# A nanobody against the helices of a tetratricopeptide repeat protein

An aspartate stands on a helix of the target, a tetratricopeptide repeat protein, where the CDR2 loop of a nanobody meets it with a salt bridge, hydrogen bonds and close packing. CDR1 and CDR3 cover the surface nearby. All structures and outcomes here are computed predictions, untested by experiment.

Target sequence: MNIDAFRQMVAKNPKGFLGRYGLGNKILQENGSVEEAVEHLTVATQLDPTHVASHLALGRALIQLGRHADAKPVLTAGIDAVLSGRSNGGKDLVPDMQELLRSLG

Starting nanobody: EVQLLESGGGEVQPGGSLRLSCAASGFTLEIYSMSWYRQAPGKQREWVSTIRIHGITKYAESVKGRFTISRDNAKNTLYLQMSSLRAEDTAVYYCARNWNVWGVPTPDDASVWGQGTLVTVKP

A model of the two together, with the target as the first chain:
Amino acid sequence: MNIDAFRQMVAKNPKGFLGRYGLGNKILQENGSVEEAVEHLTVATQLDPTHVASHLALGRALIQLGRHADAKPVLTAGIDAVLSGRSNGGKDLVPDMQELLRSLG
Amino acid sequence: EVQLLESGGGEVQPGGSLRLSCAASGFTLEIYSMSWYRQAPGKQREWVSTIRIHGITKYAESVKGRFTISRDNAKNTLYLQMSSLRAEDTAVYYCARNWNVWGVPTPDDASVWGQGTLVTVKP
């Protein structure tokens, strides 16, 4: 599915997790606007606070923009969702998220 | 503006060693999983090795014990140290930035590709 298809999904359902997460990720995968990707991924993490991959993607995008103070709580929330047993999957991503947090100091 | 540039390929005798480099520009290499792939003549591009954000490395079975992936964050550069080279290692080697890698990566996991560097192991 390409960016245009995801934009259509978001236009039809702005509160749909799949559309928001898919669009944000596709923009990053294709090296598009990181600022736009952050907008969609922010909505995605609000819609599903226990989805670990969206938290990693958002946190990494925020770091790329130099927004370290915004990245820390996003990465922490994703890790907490795994460690508290609230997530279904994403356990393999925790070490990467922890390393990103460490690099932020 | 985001670019990966491989270097260090060349001709080598069997049993020899080479070190490939991949200079990254336009992004911070250390916040991504990074991989090497290779493509031998007439074959599909195949995964060789990955270094994850947290530093854990993974290797294709065919190269385990002979190749070492590493990175130098200060130089924003990825490396592949190849030793005990064999004719079957002859290929164009590509570095790649992966956007979500937590298993054996596929070419669809790459968001940025380098142009490739040729490694030829003489018979």

Numbering runs sequentially along each chain, without an antibody scheme; the aspartate is target Asp96. Every mutation is in the binder. Each candidate is made from and compared with the current lead, the best design so far, and its mutations carry forward only if it replaces that lead.

## CDR2 and CDR1 against the helices

The first candidate changes His54 to Leu. The histidine rests against target Pro95, Asp96 and Glu99, and hydrogen-bonds to Asp96 through both backbone and side chain. With leucine, the binder is expected to bind less tightly. No reliable pose emerges, but a bulky hydrocarbon plausibly suits these acidic neighbours poorly.

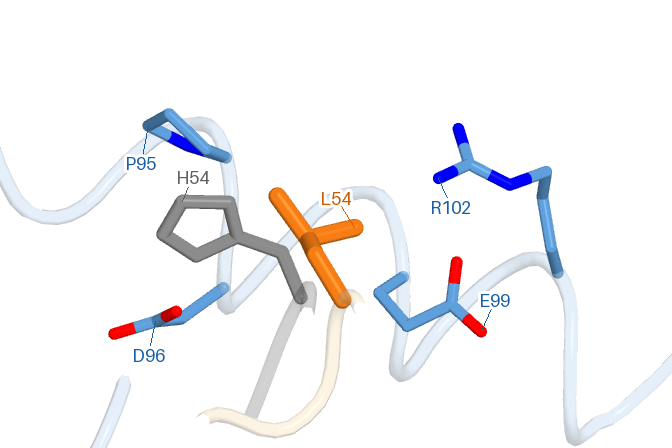
His54 to Leu, with the old side chain gray, the new one orange, and target Pro95, Asp96, Glu99 and Arg102 blue. Dashes in these pictures mark polar contacts in a single prediction; the discussion ignores those that don't recur across predictions.

In CDR1, Ile31 to Arg replaces a side chain lying against target Arg60, Ile63 and Leu100. The mutation is predicted to weaken binding. The binder's position becomes uncertain, perhaps because a positive charge now faces Arg60 and an otherwise nonpolar patch.

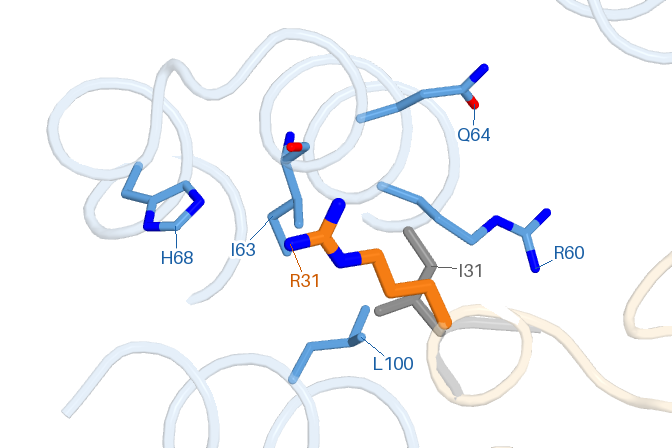
Ile31 to Arg, overlaid on the lead's pose beside target Arg60, Ile63 and Leu100.

## CDR3 beside target Asp92

Trp102 to Val exchanges a large ring, in contact with target Asp92 and Leu93, for a small branched group. For this mutation, the model expects binding to rise, and the candidate becomes the current lead. Valine keeps the Asp92 contact, while the Leu93 contact and a backbone hydrogen bond from binder Trp99 to target Arg60 drop out. These losses do not explain the gain; the smaller residue may simply be easier to accommodate.

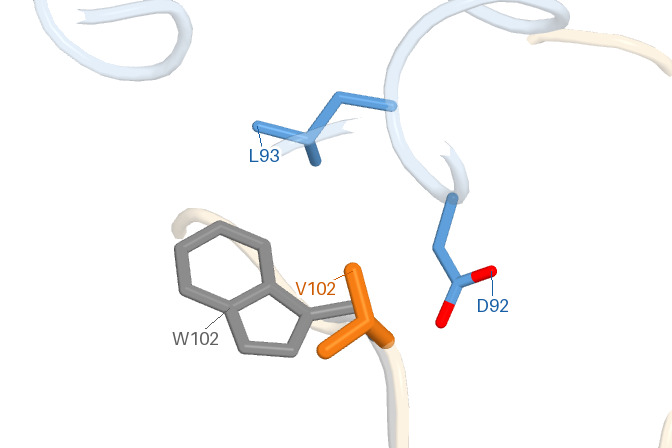
Trp102 to Val beside target Asp92 and Leu93.

## The surface around target Asp96 and Leu100

His54 to Met puts a flexible chain where histidine touches target Pro95 and hydrogen-bonds to Asp96. Modelled with the target, this variant is seemingly a weaker binder. It cannot be placed with confidence, and methionine, like leucine, may bring too much nonpolar bulk to the carboxylate.

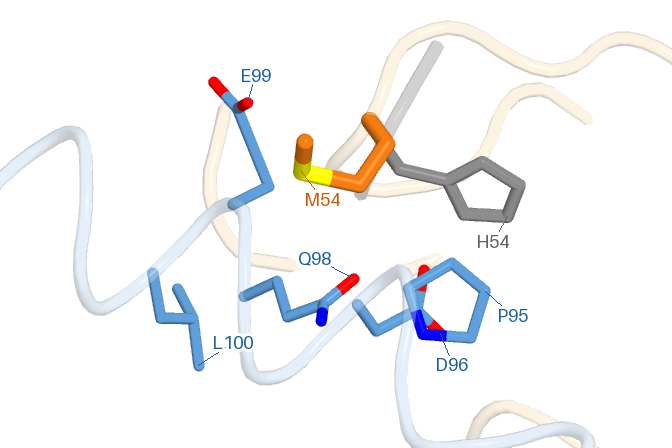
His54 to Met, overlaid on the lead's pose near target Pro95, Asp96 and Glu99.

Next door, Ile53 to Arg alters a residue nestled among target Asp96, Glu99 and Leu100. With arginine, the binder is expected to bind far less tightly, and its pose is unresolved. Although the acids might seem to invite a positive charge, the position probably depends on nonpolar packing against Leu100 and the acids' carbon atoms.

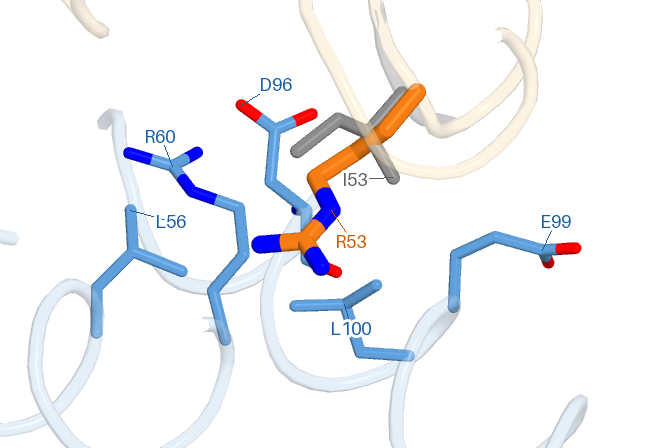
Ile53 to Arg, superimposed on the lead's pose with target Arg60, Asp96, Glu99 and Leu100.

Ile31 to Trp keeps a hydrophobic group at the contact with target Arg60, Ile63 and Leu100, but enlarges it. This is predicted to weaken binding greatly. No dependable complex results, which suggests that shape matters here as well as hydrophobicity.

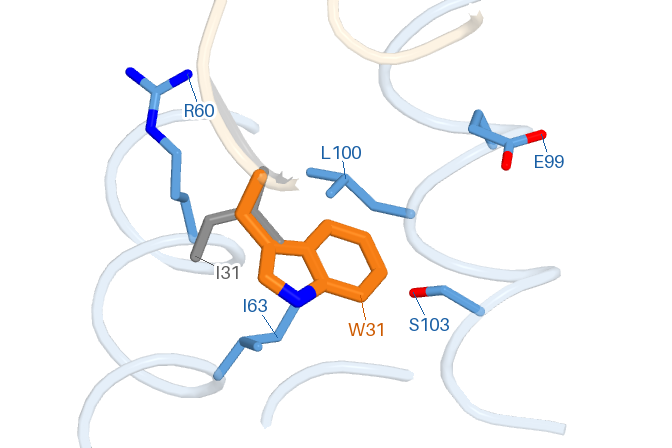
Ile31 to Trp, overlaid on the lead's pose against target Arg60, Ile63 and Leu100.

## Polar and aromatic contacts across the loops

One candidate combines Arg52 to Leu with Ser111 to Arg. Arg52 forms a salt bridge with target Asp96 and a hydrogen bond to the Asp92 backbone, while Ser111 touches target Gln29. For the pair, the model expects binding to fall steeply and offers no trustworthy pose. Losing the salt bridge is a plausible cause, though the two effects cannot be separated.

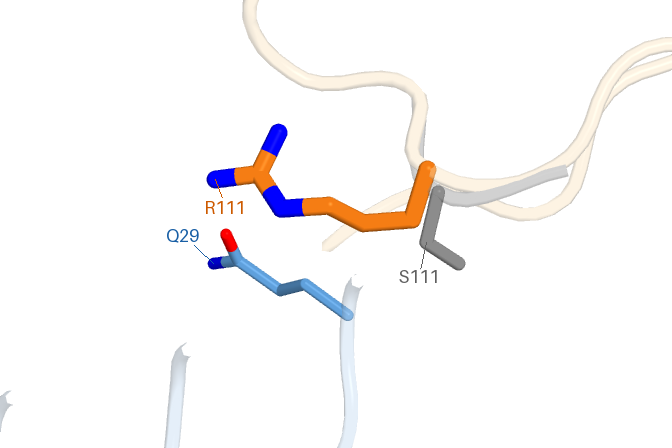
Ser111 to Arg, superimposed on the lead's pose beside target Gln29.

Another pairs His54 to Gly with Trp99 to Thr, removing the histidine ring from target Pro95 and Asp96 and the indole from target Leu28, Gln29 and Arg60. In the model, this variant appears a much weaker binder, with no settled placement. Glycine may loosen CDR2, threonine may cover too little surface, or both.

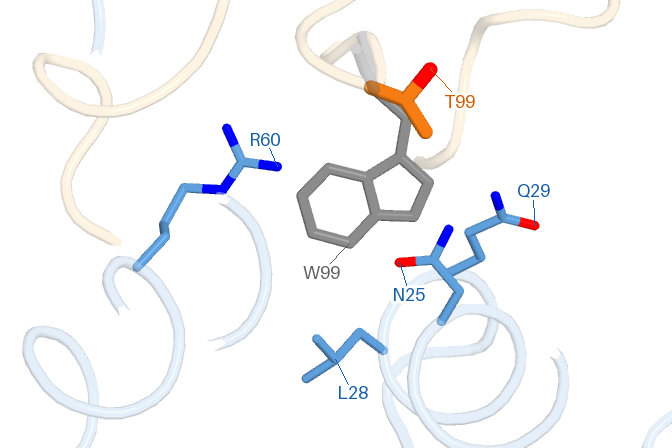
Trp99 to Thr, overlaid on the lead's pose with target Asn25, Leu28, Gln29 and Arg60.

Ile31 to Tyr and Ile53 to Arg together replace the isoleucines flanking target Leu100. With both mutations, the binder is expected to bind far less tightly, and its orientation is uncertain. Arg53 alone already carries a large predicted penalty, so the tyrosine's share is unknown.

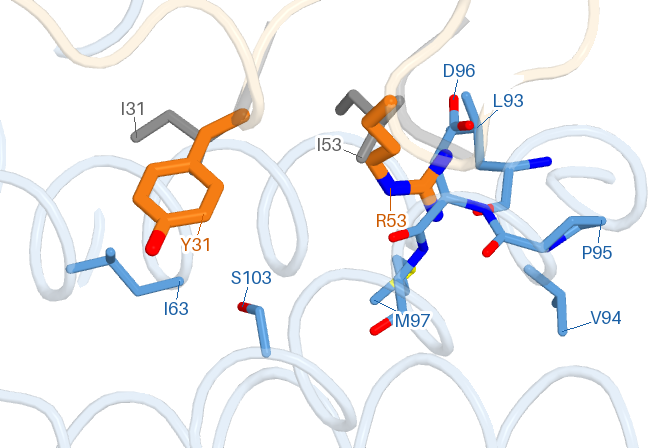
Ile31 to Tyr and Ile53 to Arg, overlaid on the lead's pose near target Ile63, Pro95, Asp96 and Ser103.

Tyr32 to Asp replaces a residue that leans on target Arg60 and hydrogen-bonds to Gln64. The mutation sharply weakens predicted binding and leaves no credible pose. Aspartate could in principle pair with the arginine, but it lacks the ring's broad face and is probably too short to reach Gln64.

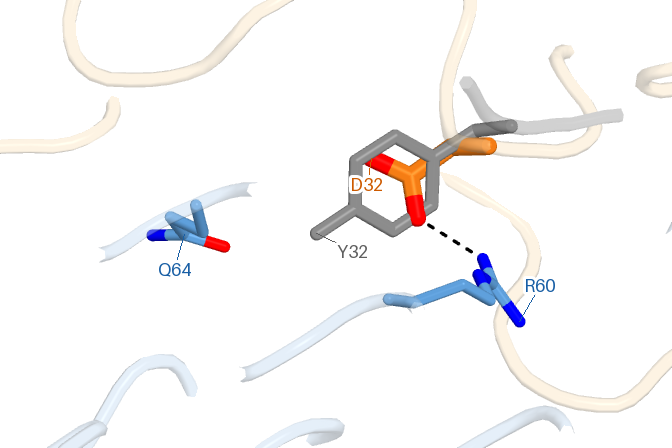
Tyr32 to Asp beside target Arg60 and Gln64.

## CDR3 along target Leu28 and Gln29, and the CDR2 contacts

Trp99 to Leu sets a smaller hydrophobic group where the indole meets target Leu28, Gln29 and Arg60. Here the model expects binding to rise, and Leu99 joins Val102 in the current lead. Leucine still lies against Leu28 and Gln29 but gives up the packing with Arg60. It seems to supply the useful nonpolar surface with less bulk.

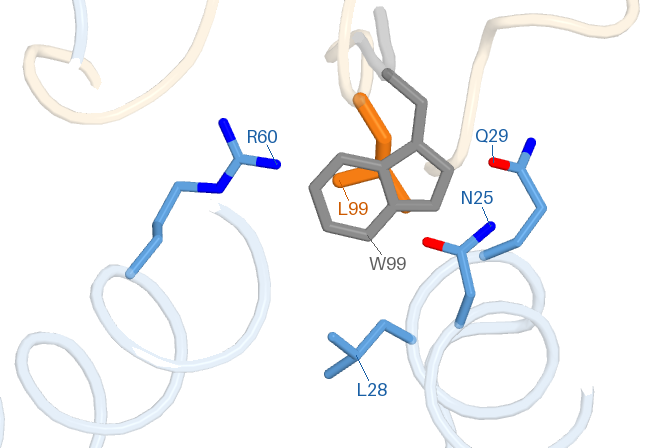
Trp99 to Leu among target Asn25, Leu28, Gln29 and Arg60.

Ile53 to Val, which trims the residue facing target Asp96, Glu99 and Leu100, comes with Asn100 to Phe, at a position that only grazes target Tyr21, Asn25, Leu56 and Arg60. Modelled in complex, this variant is seemingly a far weaker binder. Valine keeps the isoleucine's partners, and phenylalanine settles against target Ala53, Leu56 and Ala57, but binder Val102 loses contact with target Asp92 and Leu93. The new ring may displace CDR3, although a cost from valine cannot be excluded.

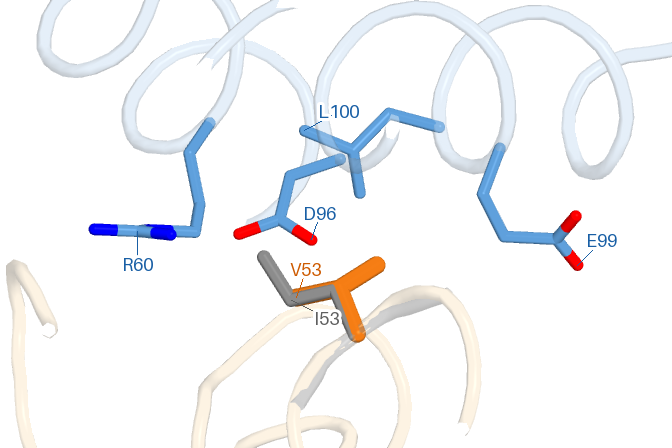
Ile53 to Val with target Arg60, Asp96, Glu99 and Leu100.

Arg52 to Ala removes the group that pairs with target Asp96 and hydrogen-bonds to the Asp92 backbone. With alanine, the binder is expected to bind much less tightly, and no reliable complex is found. Because this mutation stands alone, it points to the arginine's reach and charge as an anchor of the interface.

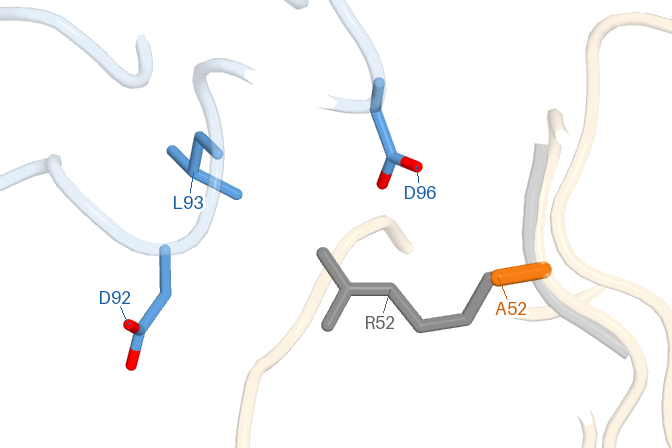
Arg52 to Ala, superimposed on the lead's pose near target Asp92, Leu93 and Asp96.

Ser111 to Asp adds a negative charge where serine sits against target Gln29. This is predicted to weaken binding severely. The pose is uncertain, but a carboxylate might have to shed water here without a positive partner in return.

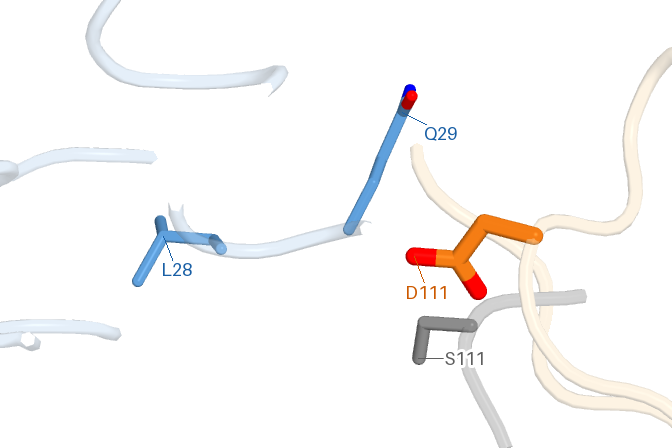
Ser111 to Asp beside target Leu28 and Gln29.

Asn100 to Pro changes the CDR3 residue that lightly brushes target Tyr21, Asn25, Leu56 and Arg60. For proline, the model expects binding to fall a long way and cannot place the binder securely. Such faint contacts hardly explain the loss. More likely, proline's constrained backbone and missing amide hydrogen disturb the loop.

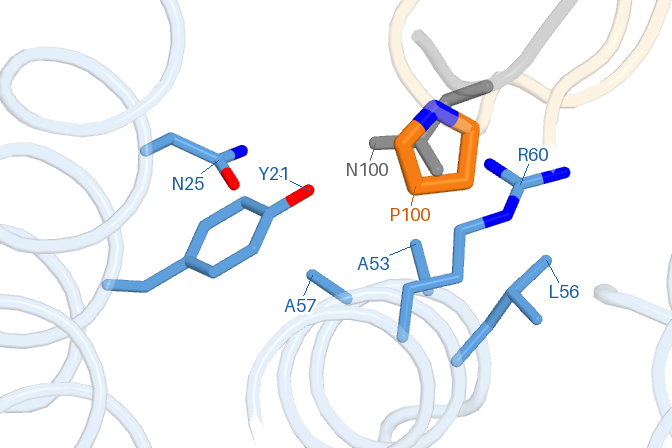
Asn100 to Pro near target Tyr21, Asn25, Leu56 and Arg60.

Ser111 to Ile puts a branched hydrocarbon at the serine's contact with target Gln29. The modelled variant looks a much weaker binder and has no well-defined pose. Taken with the aspartate result, this suggests a position suited to neutral, polar side chains.

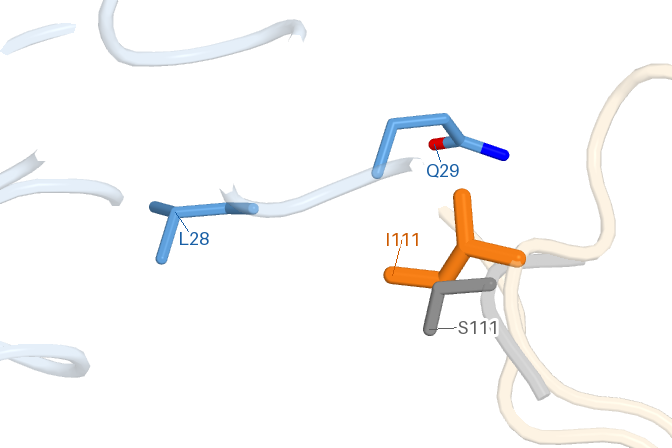
Ser111 to Ile, overlaid on the lead's pose beside target Leu28 and Gln29.

## CDR1 and CDR2 along the target's C-terminal helix

Glu30 to Arg reverses the charge of a residue with no consistent target contact. With arginine, the binder is expected to bind more tightly, and the mutation passes into the current lead. Arg30 hydrogen-bonds to target Ser103. Its length probably brings that hydroxyl within reach, and its charge may also suit a helix bearing Asp96 and Glu99.

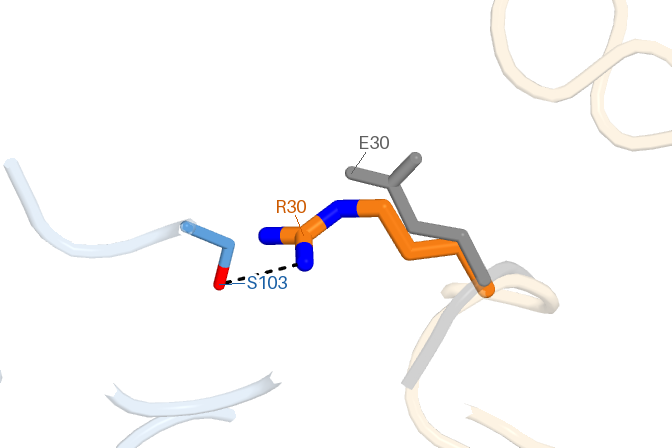
Glu30 to Arg beside target Ser103.

Ile53 to Asn places a polar amide of similar size where isoleucine lies against target Asp96, Glu99 and Leu100. The mutation greatly weakens predicted binding, and the current lead stands. The model settles on no clear pose. As with arginine at this position, the likely cost is the loss of a nonpolar surface against Leu100.

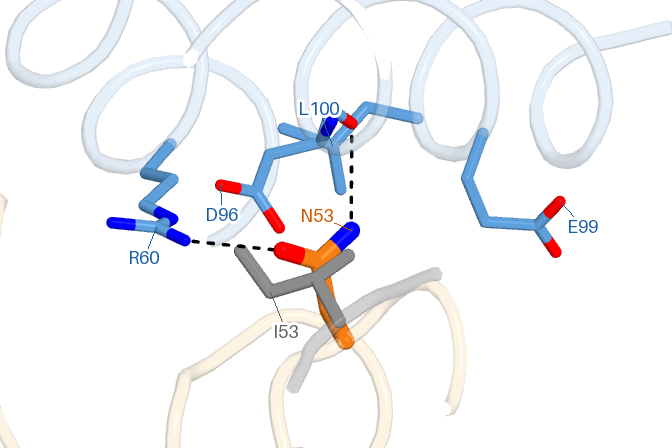
Ile53 to Asn among target Arg60, Asp96, Glu99 and Leu100.

## The contacts at target Pro95 and Gln29

His54 to Ala is combined with Ser111 to Asn. In the current lead, the histidine touches target Pro95 and hydrogen-bonds to Asp96, while the serine touches target Gln29 and makes a backbone hydrogen bond to Asn31. For the pair, the model expects binding to rise, and both mutations are kept.

Ala54 retains the packing against Pro95 and Asp96 and the backbone bond to Asp96. Asn111 preserves the serine's contacts and adds side-chain hydrogen bonds to target Asn31 and the Leu28 backbone. Elsewhere, binder Arg52 gains packing against Asp96, while hydrogen bonds from binder Asn100 to target Arg60 and from the binder's Ala110 backbone to Gln29 disappear. An amide that both donates and accepts hydrogen bonds plausibly suits this polar corner, and alanine may fit where larger nonpolar residues do not. Neither mutation is tested alone, so neither can take the credit.

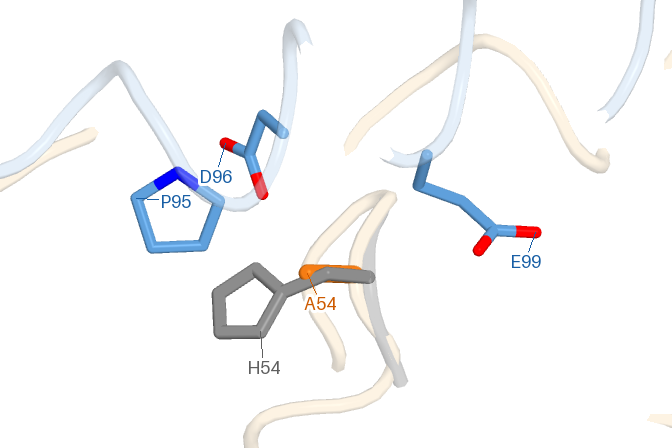
His54 to Ala beside target Pro95, Asp96 and Glu99.

## The whole interface

The best design overall carries Glu30 to Arg, His54 to Ala, Trp99 to Leu, Trp102 to Val and Ser111 to Asn. It is predicted to bind far better than the starting nanobody, and its interface is modelled with confidence.

Final nanobody: EVQLLESGGGEVQPGGSLRLSCAASGFTLRIYSMSWYRQAPGKQREWVSTIRIAGITKYAESVKGRFTISRDNAKNTLYLQMSSLRAEDTAVYYCARNLNVVGVPTPDDANVWGQGTLVTVKP

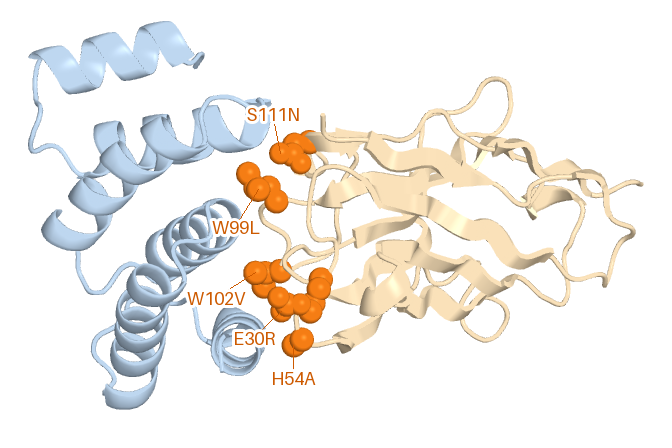
The final complex, with the target pale blue, the binder pale orange and the side chains that differ from the start as orange spheres.

The predictions favor a binder built around Arg52, paired with target Asp96; Ile31 and Ile53, packed around target Leu100; and Tyr32, spanning target Arg60 and Gln64. In CDR3 they prefer modest aliphatic side chains, Leu99 and Val102, to tryptophan. At the edge they favor Arg30 reaching to target Ser103 and, as a pair, a small Ala54 with a neutral, polar Asn111.

They argue against arginine in place of either isoleucine, tryptophan at binder position 31, aspartate at 32, truncation of Arg52, asparagine at 53, bulky nonpolar chains at 54, and an acid or branched hydrocarbon at 111. Binder Asn100 is best retained despite its light contact, probably because this target needs CDR3 to hold its shape.